User: The target is a polymerase nucleotidyl transferase domain-containing protein from Candidatus Gottesmanbacteria, possibly just one domain of it.

Target: MRDIQEEAKLLAAKIVNYCRPQKIILFGSVARNEKDNDSDIDFLIVKESEKKRPFRIKEVFEALRGVERNYPLDVIVYTPSELEKRLFLGDYFIKRILTEGKVIYGQE

Starting nanobody: QVQLQESGGGLVQPGGSLRLSCAASGTNIKNAIMGWYRQAPGKERELVASIRLFNRKAYAESVEGRFTISRDNVKNTLYLQMNSLKPEDTAMYYCRDLVEDSWGQGTQVTVSS

Co-folded model of the target and the binder:
């Protein structure tokens, strides 16, 4: 059984192949290497898209259809412009993801 | 507290080049939205170049093709490479963290024959 870090990399690769995002950032307890949390895999996926966010999330899970997962997965999908807007609005959750998250795909 | 300090200005002849630096502290420039602004005497401060999340860059029409914005995430420093300088580029140049709305004190660029 692969560990949570190995699963995050596998799922990210599947998402990349299907969705072609600009970046995937792992955040939350897994990115901080916190133990004993029954941790979810938390991804922020950066992708240019004209679709509304629920359809972008659906596309991500379509990429993972049939893939065995040992850990729960939560995803947030934003365009670069949406992320910037959140920062200008003072969204500290997004700011923490960008500063503390681990880039697992894409240019840093 | 974000602090920004520009350097690299000076006197240069038309057609010359300068590289401006903006050393940052109190912010991680890798994830910042940064810009270079300039202000000529008697004019309003104007955006010259910006670098946004994921290295998305934009330039004022008057400098496009001549100026290049970049950053060095290890040195936490923003740069403006200015080539083919013209007298109308003469101004005080400022770096800014757009989200934190923080400014440096500026560095003077003078282009004169």
């Amino acid at each position: 059984m692969r560990d949570i870090q190995e699963e995050a990399k596998l799922l990210a690769a599947k998402i990349v192949n299907y969705c072609r995002p600009q970046k995937i950032i792992l955040f939350g307890s897994v990115a901080r290497n916190e133990k004993d949390n029954d941790s979810d895999i938390d991804f922020l996926i950066v992708k240019e898209s004209e679709k509304k966010r629920p359809f972008r999330i659906k596309e991500v899970f379509e990429a993972l259809r049939g893939v065995e997962r040992n850990y729960p997965l939560d995803v947030i999908v934003y365009t670069p412009s949406e992320l910037e807007k959140r920062l200008f609005l003072g969204d500290y959750f997004i700011k923490r993801i960008l500063t503390e998250g681990k880039v697992i795909y894409g240019q840093e | 507290q974000v602090q920004l300090q520009e350097s690299g200005g000076g006197l240069v002849q038309p057609g010359g080049s300068l590289r401006l630096s903006c050393a940052a502290s109190g912010t991680n420039i890798k994830n910042a939205i940064m810009g270079w602004y300039r202000q000529a005497p008697g004019k309003e401060r104007e955006l010259v170049a910006s670098i946004r999340l994921f290295n998305r860059k934009a330039y004022a029409e008057s400098v496009e093709g001549r100026f290049t914005i970049s950053r060095d995430n290890v040195k936490n420093t923003l740069y403006l490479q200015m080539n083919s300088l013209k007298p109308e580029d003469t101004a005080m140049y400022y770096c800014r963290d757009l989200v934190e709305d923080s400014w440096g004190q500026g560095t003077q660029v003078t282009v004169s024959s």

How does the nanobody sit?

Model: All structures and outcomes here come from prediction, with no binding measured. Numbering is sequential along each chain rather than by an antibody scheme.

The nanobody covers a mostly helical surface. In CDR2, Leu53 lies against target Leu83, Glu84, Leu87 and Leu98, while Phe54 meets target Lys23, Val46, Pro80 and Leu83. Binder Arg52 and Arg56 form salt bridges with target Glu84.

In CDR1, Lys30 touches target Glu108, Asn31 meets target Leu98, and Ile33 rests against target Glu84 and Phe88. In CDR3, the binder's own Leu98 and Val99 also contact Phe88, and Glu100 pairs with target Lys95. Each mutant is compared with the parent, the best design so far.

User: What do p.Leu53Val and p.Phe54Leu do together?

Model: This mutant ranks worse. Val53 keeps a backbone hydrogen bond to target Glu84 but loses Leu83, Leu87 and Leu98, while Leu54 loses target Val46 and Leu83. The smaller side chains probably underfill this hydrophobic surface, though their effects cannot be separated.

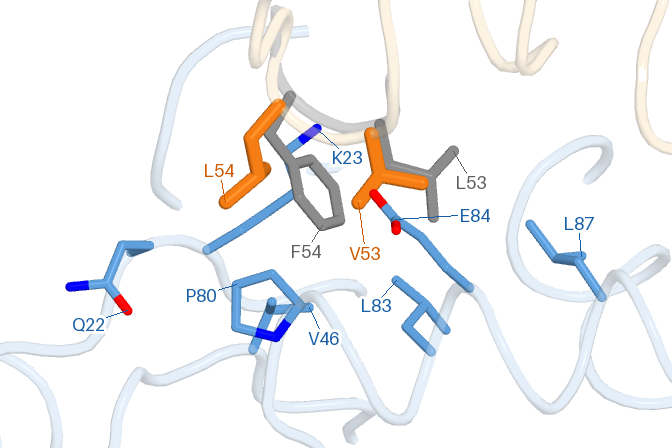
Changes p.Leu53Val and p.Phe54Leu (old side chains gray, new orange) near target Val46, Leu83, Glu84 and Leu87 (blue). These views use one predicted model apiece and draw its polar contacts as dashes; the description keeps to bonds found in a majority of the models.

User: And p.Arg52Lys?

Model: It is predicted to be neutral. Lys52 still touches target Glu84 without forming the salt bridge, so that bridge appears dispensable. The parent stays.

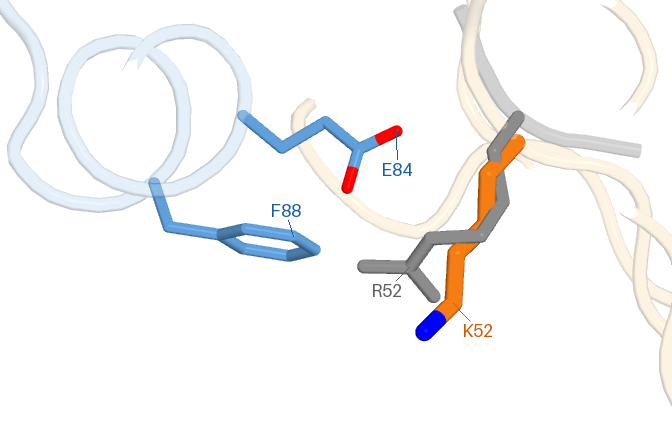
Change p.Arg52Lys with target Glu84 and Phe88.

User: How about p.Asn31Ser with p.Ile33Gly?

Model: The pair ranks far worse, and the nanobody cannot be placed reliably. Removing side-chain bulk that met target Leu98, Glu84 and Phe88 may leave CDR1 poorly supported, and glycine may loosen the loop.

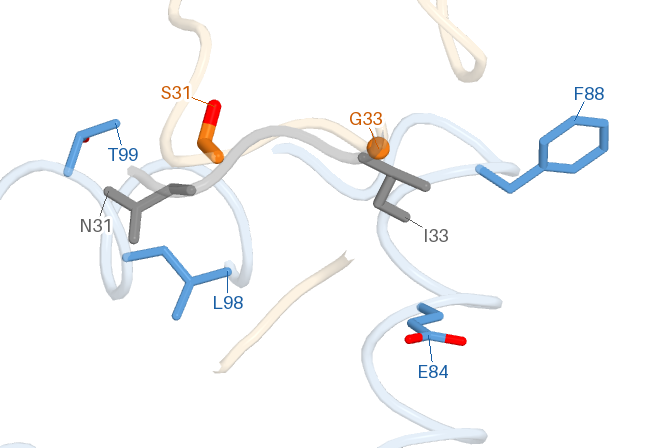
Changes p.Asn31Ser and p.Ile33Gly near target Glu84, Phe88 and Leu98.

User: What about p.Phe54Val, p.Arg56Asp and p.Leu98Trp?

Model: They are predicted to destabilize the complex severely, leaving its arrangement uncertain. Valine shrinks position 54, aspartate puts a negative charge where arginine paired with target Glu84, and tryptophan may crowd target Phe88. Any of these could contribute.

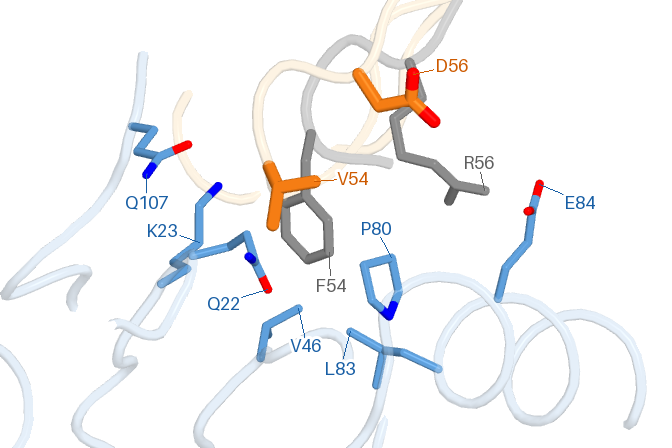
Changes p.Phe54Val and p.Arg56Asp near target Val46, Pro80, Leu83 and Glu84.

User: And p.Phe54Leu with p.Glu100Phe?

Model: This also ranks far worse, with no dependable binding mode. The binder gives up both the ring beside target Val46 and Leu83 and the charge facing target Lys95, so the cause is ambiguous.

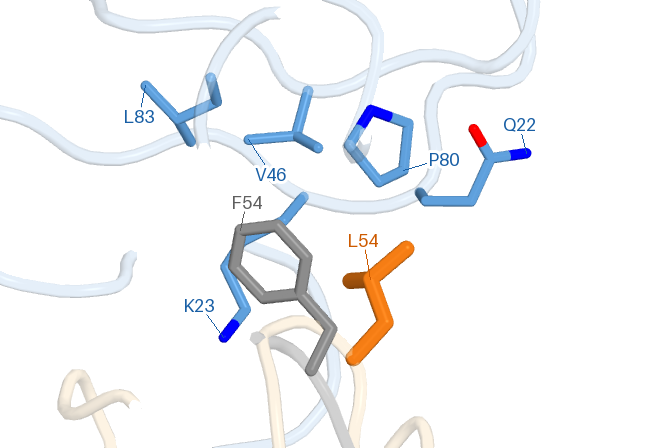
Change p.Phe54Leu near target Lys23, Val46, Pro80 and Leu83.

User: What does p.Glu100Tyr do alone?

Model: It is predicted to be deleterious. The salt bridge to target Lys95 disappears, and tyrosine only grazes that residue. A bulky, uncharged ring may suit this spot poorly.

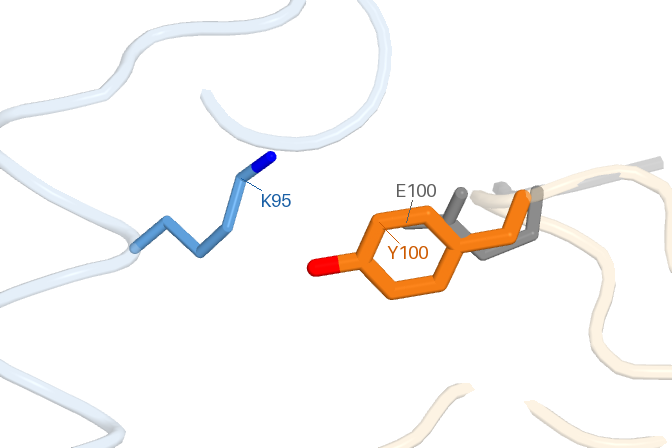
Change p.Glu100Tyr with target Lys95.

User: And p.Glu100Asp?

Model: It ranks level with the parent and is not kept. The shorter Asp100 makes no lasting target contact, so losing the bridge cannot alone explain the tyrosine result. Negative charge near target Lys95, or simply less bulk, may be what counts.

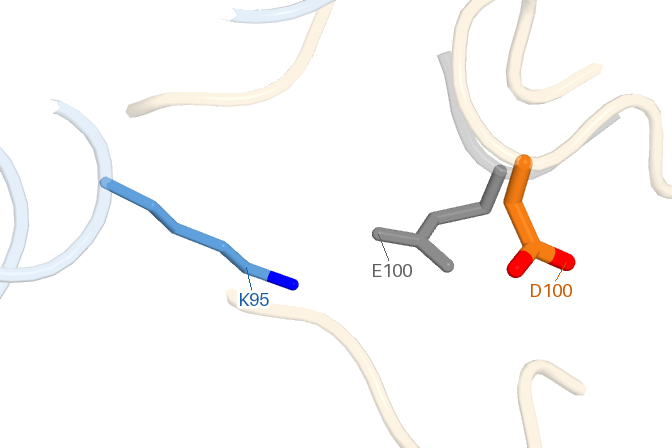
Change p.Glu100Asp with target Lys95.

User: How do p.Lys30Arg and p.Ile33Val fare?

Model: Together they rank worse. Arg30 has no persistent contact with target Glu108, and Val33, one carbon smaller than isoleucine, keeps target Glu84 but loses Phe88.

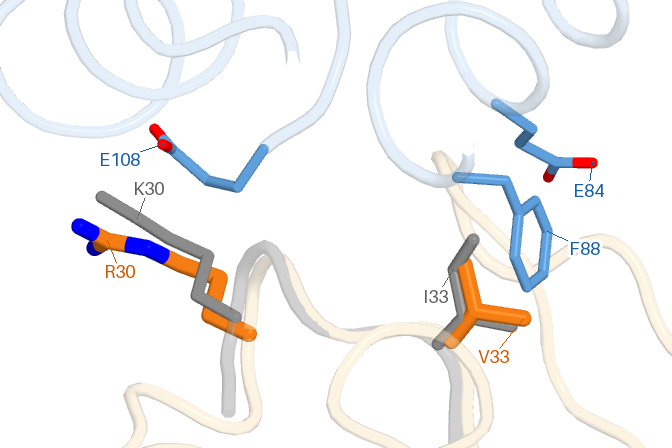
Changes p.Ile33Val and p.Lys30Arg near target Glu84, Phe88 and Glu108.

User: What about p.Lys30Arg by itself?

Model: The prediction is neutral, so the parent stays. Arg30 just brushes target Glu108. This points to Val33 as the likelier cost in the previous mutant.

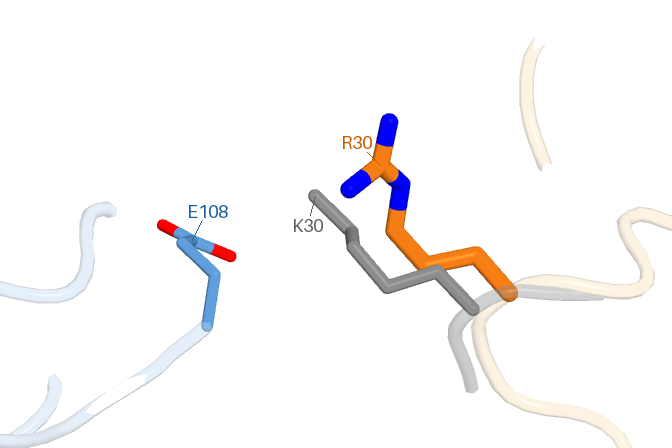
Change p.Lys30Arg with target Glu108.

User: And p.Asn31Val?

Model: This is predicted to be beneficial. Asparagine hydrogen-bonded to the backbone of target Leu98, while valine keeps only the packing against that residue. A compact nonpolar neighbour apparently suits the leucine well enough to outweigh the lost bond. This mutant becomes the parent, and in it binder Lys30 forms a salt bridge with target Glu108.

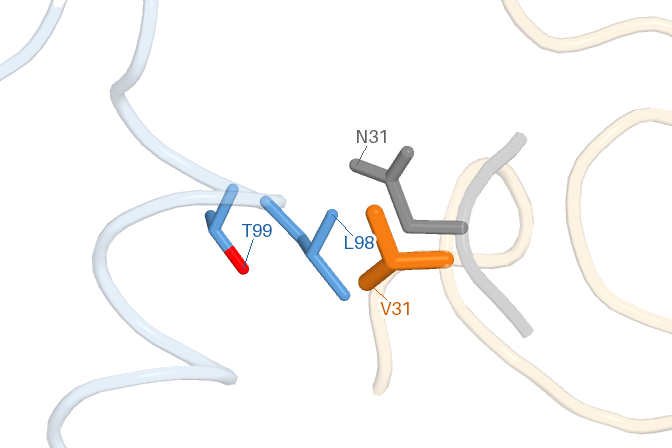
Change p.Asn31Val near target Leu98 and Thr99.

User: What happens with p.Lys30Asp, p.Asn55His and p.Leu98Arg?

Model: The mutant ranks far worse and has no trustworthy placement. Asp30 could repel target Glu108, which binder Asn55 also touched lightly, and Arg98 brings a long, charged side chain to target Phe88. None can be singled out.

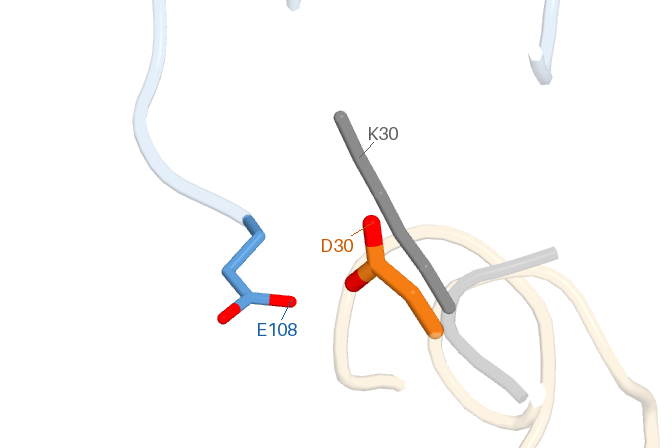
Change p.Lys30Asp with target Glu108.

User: And p.Ile33Val alone?

Model: It is predicted to destabilize the complex. Val33 loses target Phe88 and scarcely reaches Glu84, suggesting that this parent needs isoleucine's extra length to meet the ring.

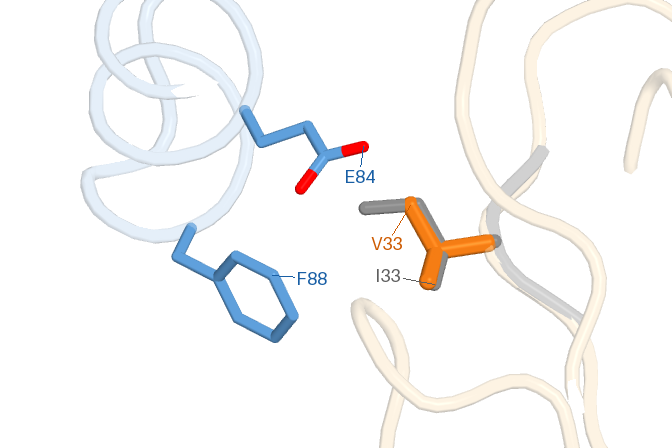
Change p.Ile33Val with target Glu84 and Phe88.

User: How about p.Lys30Arg, p.Arg52Lys and p.Lys57Thr?

Model: This combination ranks better and becomes the parent. Arg30 keeps the salt bridge to target Glu108 and adds hydrogen bonds to the backbone of target Leu98 and Thr99, as its branched guanidinium group allows. Lys52 touches target Glu84 without a bridge, and position 57 stays clear of the target.

The new bonds are a plausible cause, but Arg30 and Lys52 were each neutral in the starting design, so no single change earns the credit.

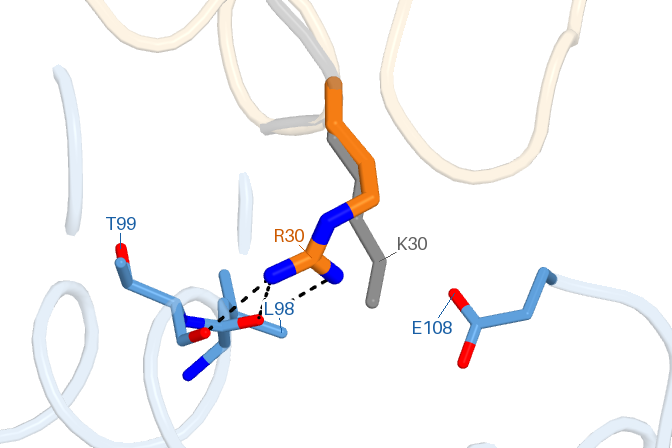
Change p.Lys30Arg near target Leu98, Thr99 and Glu108.

User: What does p.Leu98Glu do?

Model: It leaves the ranking essentially unchanged and is not kept. Binder Glu98 lies against target Phe88 as leucine did, perhaps using the nonpolar stem of its side chain.

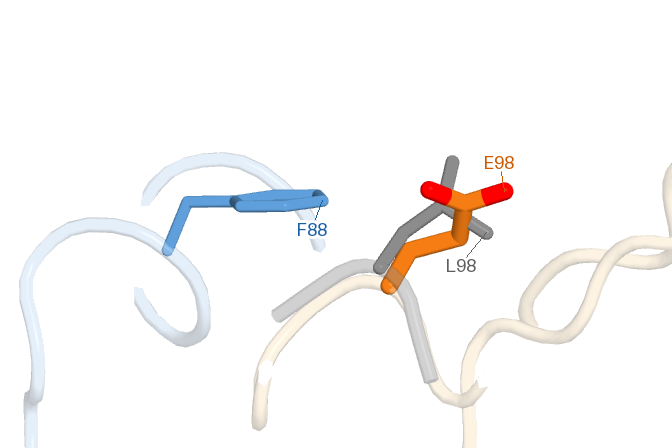
Change p.Leu98Glu with target Phe88.

User: And p.Ala32Ser with p.Ile33Val?

Model: The pair is predicted to stabilize the complex, and both changes are carried forward. Ser32, like alanine, makes no sustained target contact. Val33 loses target Glu84 but this time holds Phe88, which it missed in both earlier mutants. Ser32 or the changes inherited since then may reposition the loop, though the contacts do not explain the gain.

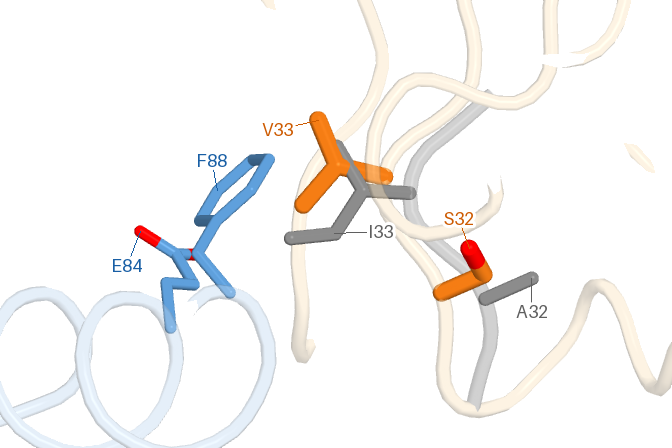
Changes p.Ile33Val and p.Ala32Ser near target Glu84 and Phe88.

User: What about p.Ala58Thr with p.Leu98Glu?

Model: They are predicted to be neutral, so the parent stays. Binder position 58 is off the interface with either residue, and Glu98 preserves the contact with target Phe88.

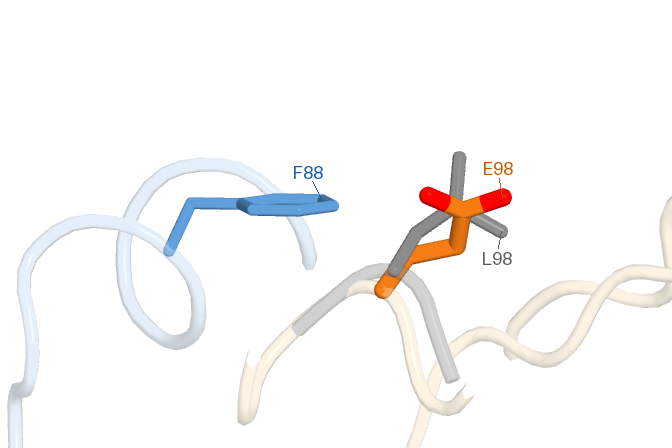
Change p.Leu98Glu beside target Phe88.

User: And p.Leu98Glu alone in this parent?

Model: It ranks about the same and is not adopted. Target Phe88 again accepts glutamate in place of leucine, so this position apparently need not be strictly hydrophobic.

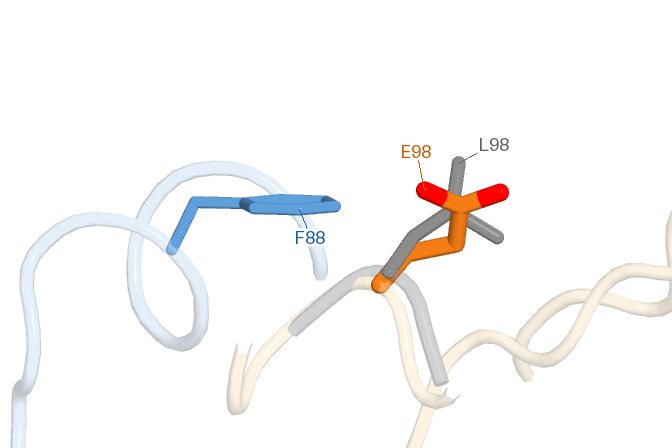
Change p.Leu98Glu next to target Phe88.

User: And p.Ala58Thr alone?

Model: No real difference is predicted, which fits a residue that does not engage the target before or after. The parent keeps alanine.

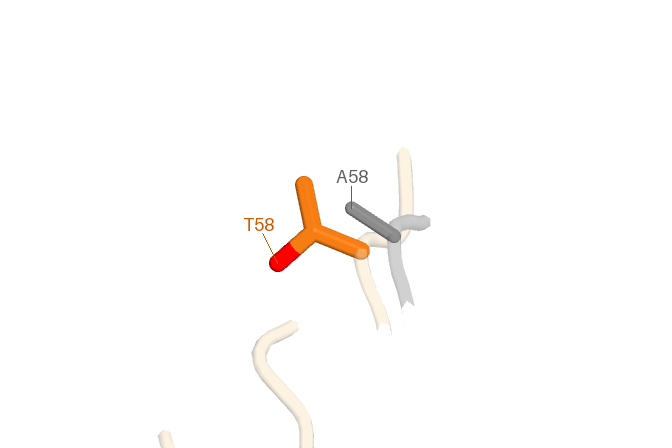
Change p.Ala58Thr, with no target residue close enough to be drawn.

User: How do p.Val31Tyr, p.Phe54Leu and p.Leu98Met fare?

Model: They are predicted to be strongly deleterious, and no reliable complex emerges. Tyr31 may be too large beside target Leu98, Leu54 again removes the aromatic ring, and Met98 alters a contact with target Phe88. Their shares of the loss are unknown.

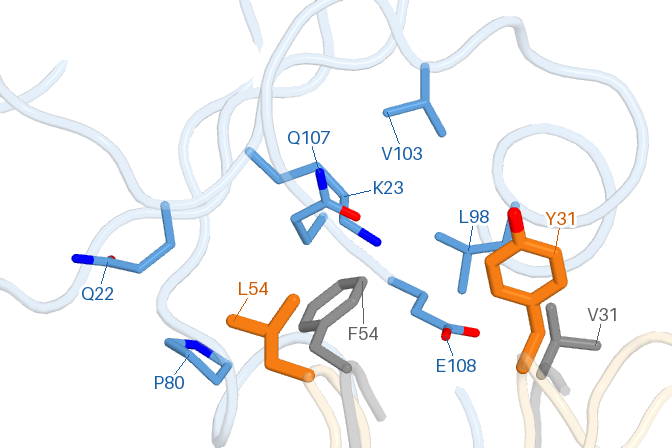
Changes p.Phe54Leu and p.Val31Tyr near target Lys23, Pro80, Leu98 and Glu108.

User: Which design is best overall?

Model: The current parent ranks far better than the start and has a confidently predicted interface. It carries p.Lys30Arg, p.Asn31Val, p.Ala32Ser, p.Ile33Val, p.Arg52Lys and p.Lys57Thr.

Final nanobody: QVQLQESGGGLVQPGGSLRLSCAASGTNIRVSVMGWYRQAPGKERELVASIKLFNRTAYAESVEGRFTISRDNVKNTLYLQMNSLKPEDTAMYYCRDLVEDSWGQGTQVTVSS

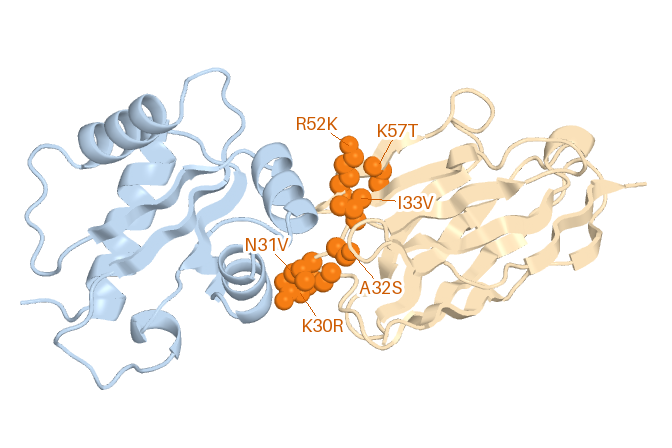
The whole final complex, with the target pale blue, the binder pale orange and side chains that differ from the start as orange spheres.

User: What does this target want from a binder?

Model: The predictions favor large hydrophobic residues in CDR2: Leu53 against target Leu83, Leu87 and Leu98, and Phe54 against target Val46, Pro80 and Leu83. Every mutant that shrinks Phe54 ranks worse, although it is never changed alone.

In CDR1, they favor a compact nonpolar residue at 31 against target Leu98, and an aliphatic one at 33 that reaches target Phe88. Valine manages that only in the later design with Ser32. Binder Val99 and either leucine or glutamate at 98 also cover that ring.

Around these, the best design matches the target's charges, with Arg30 at target Glu108 and the nearby backbone, Arg56 at target Glu84, and Glu100 at target Lys95. Position 52 accepts arginine or lysine, and 100 accepts aspartate.

The predictions argue against an aromatic residue at 100. With less certainty, since these appear only in combinations, they also disfavor acids at 30 or 56, tyrosine at 31, glycine at 33, and tryptophan or arginine at binder position 98.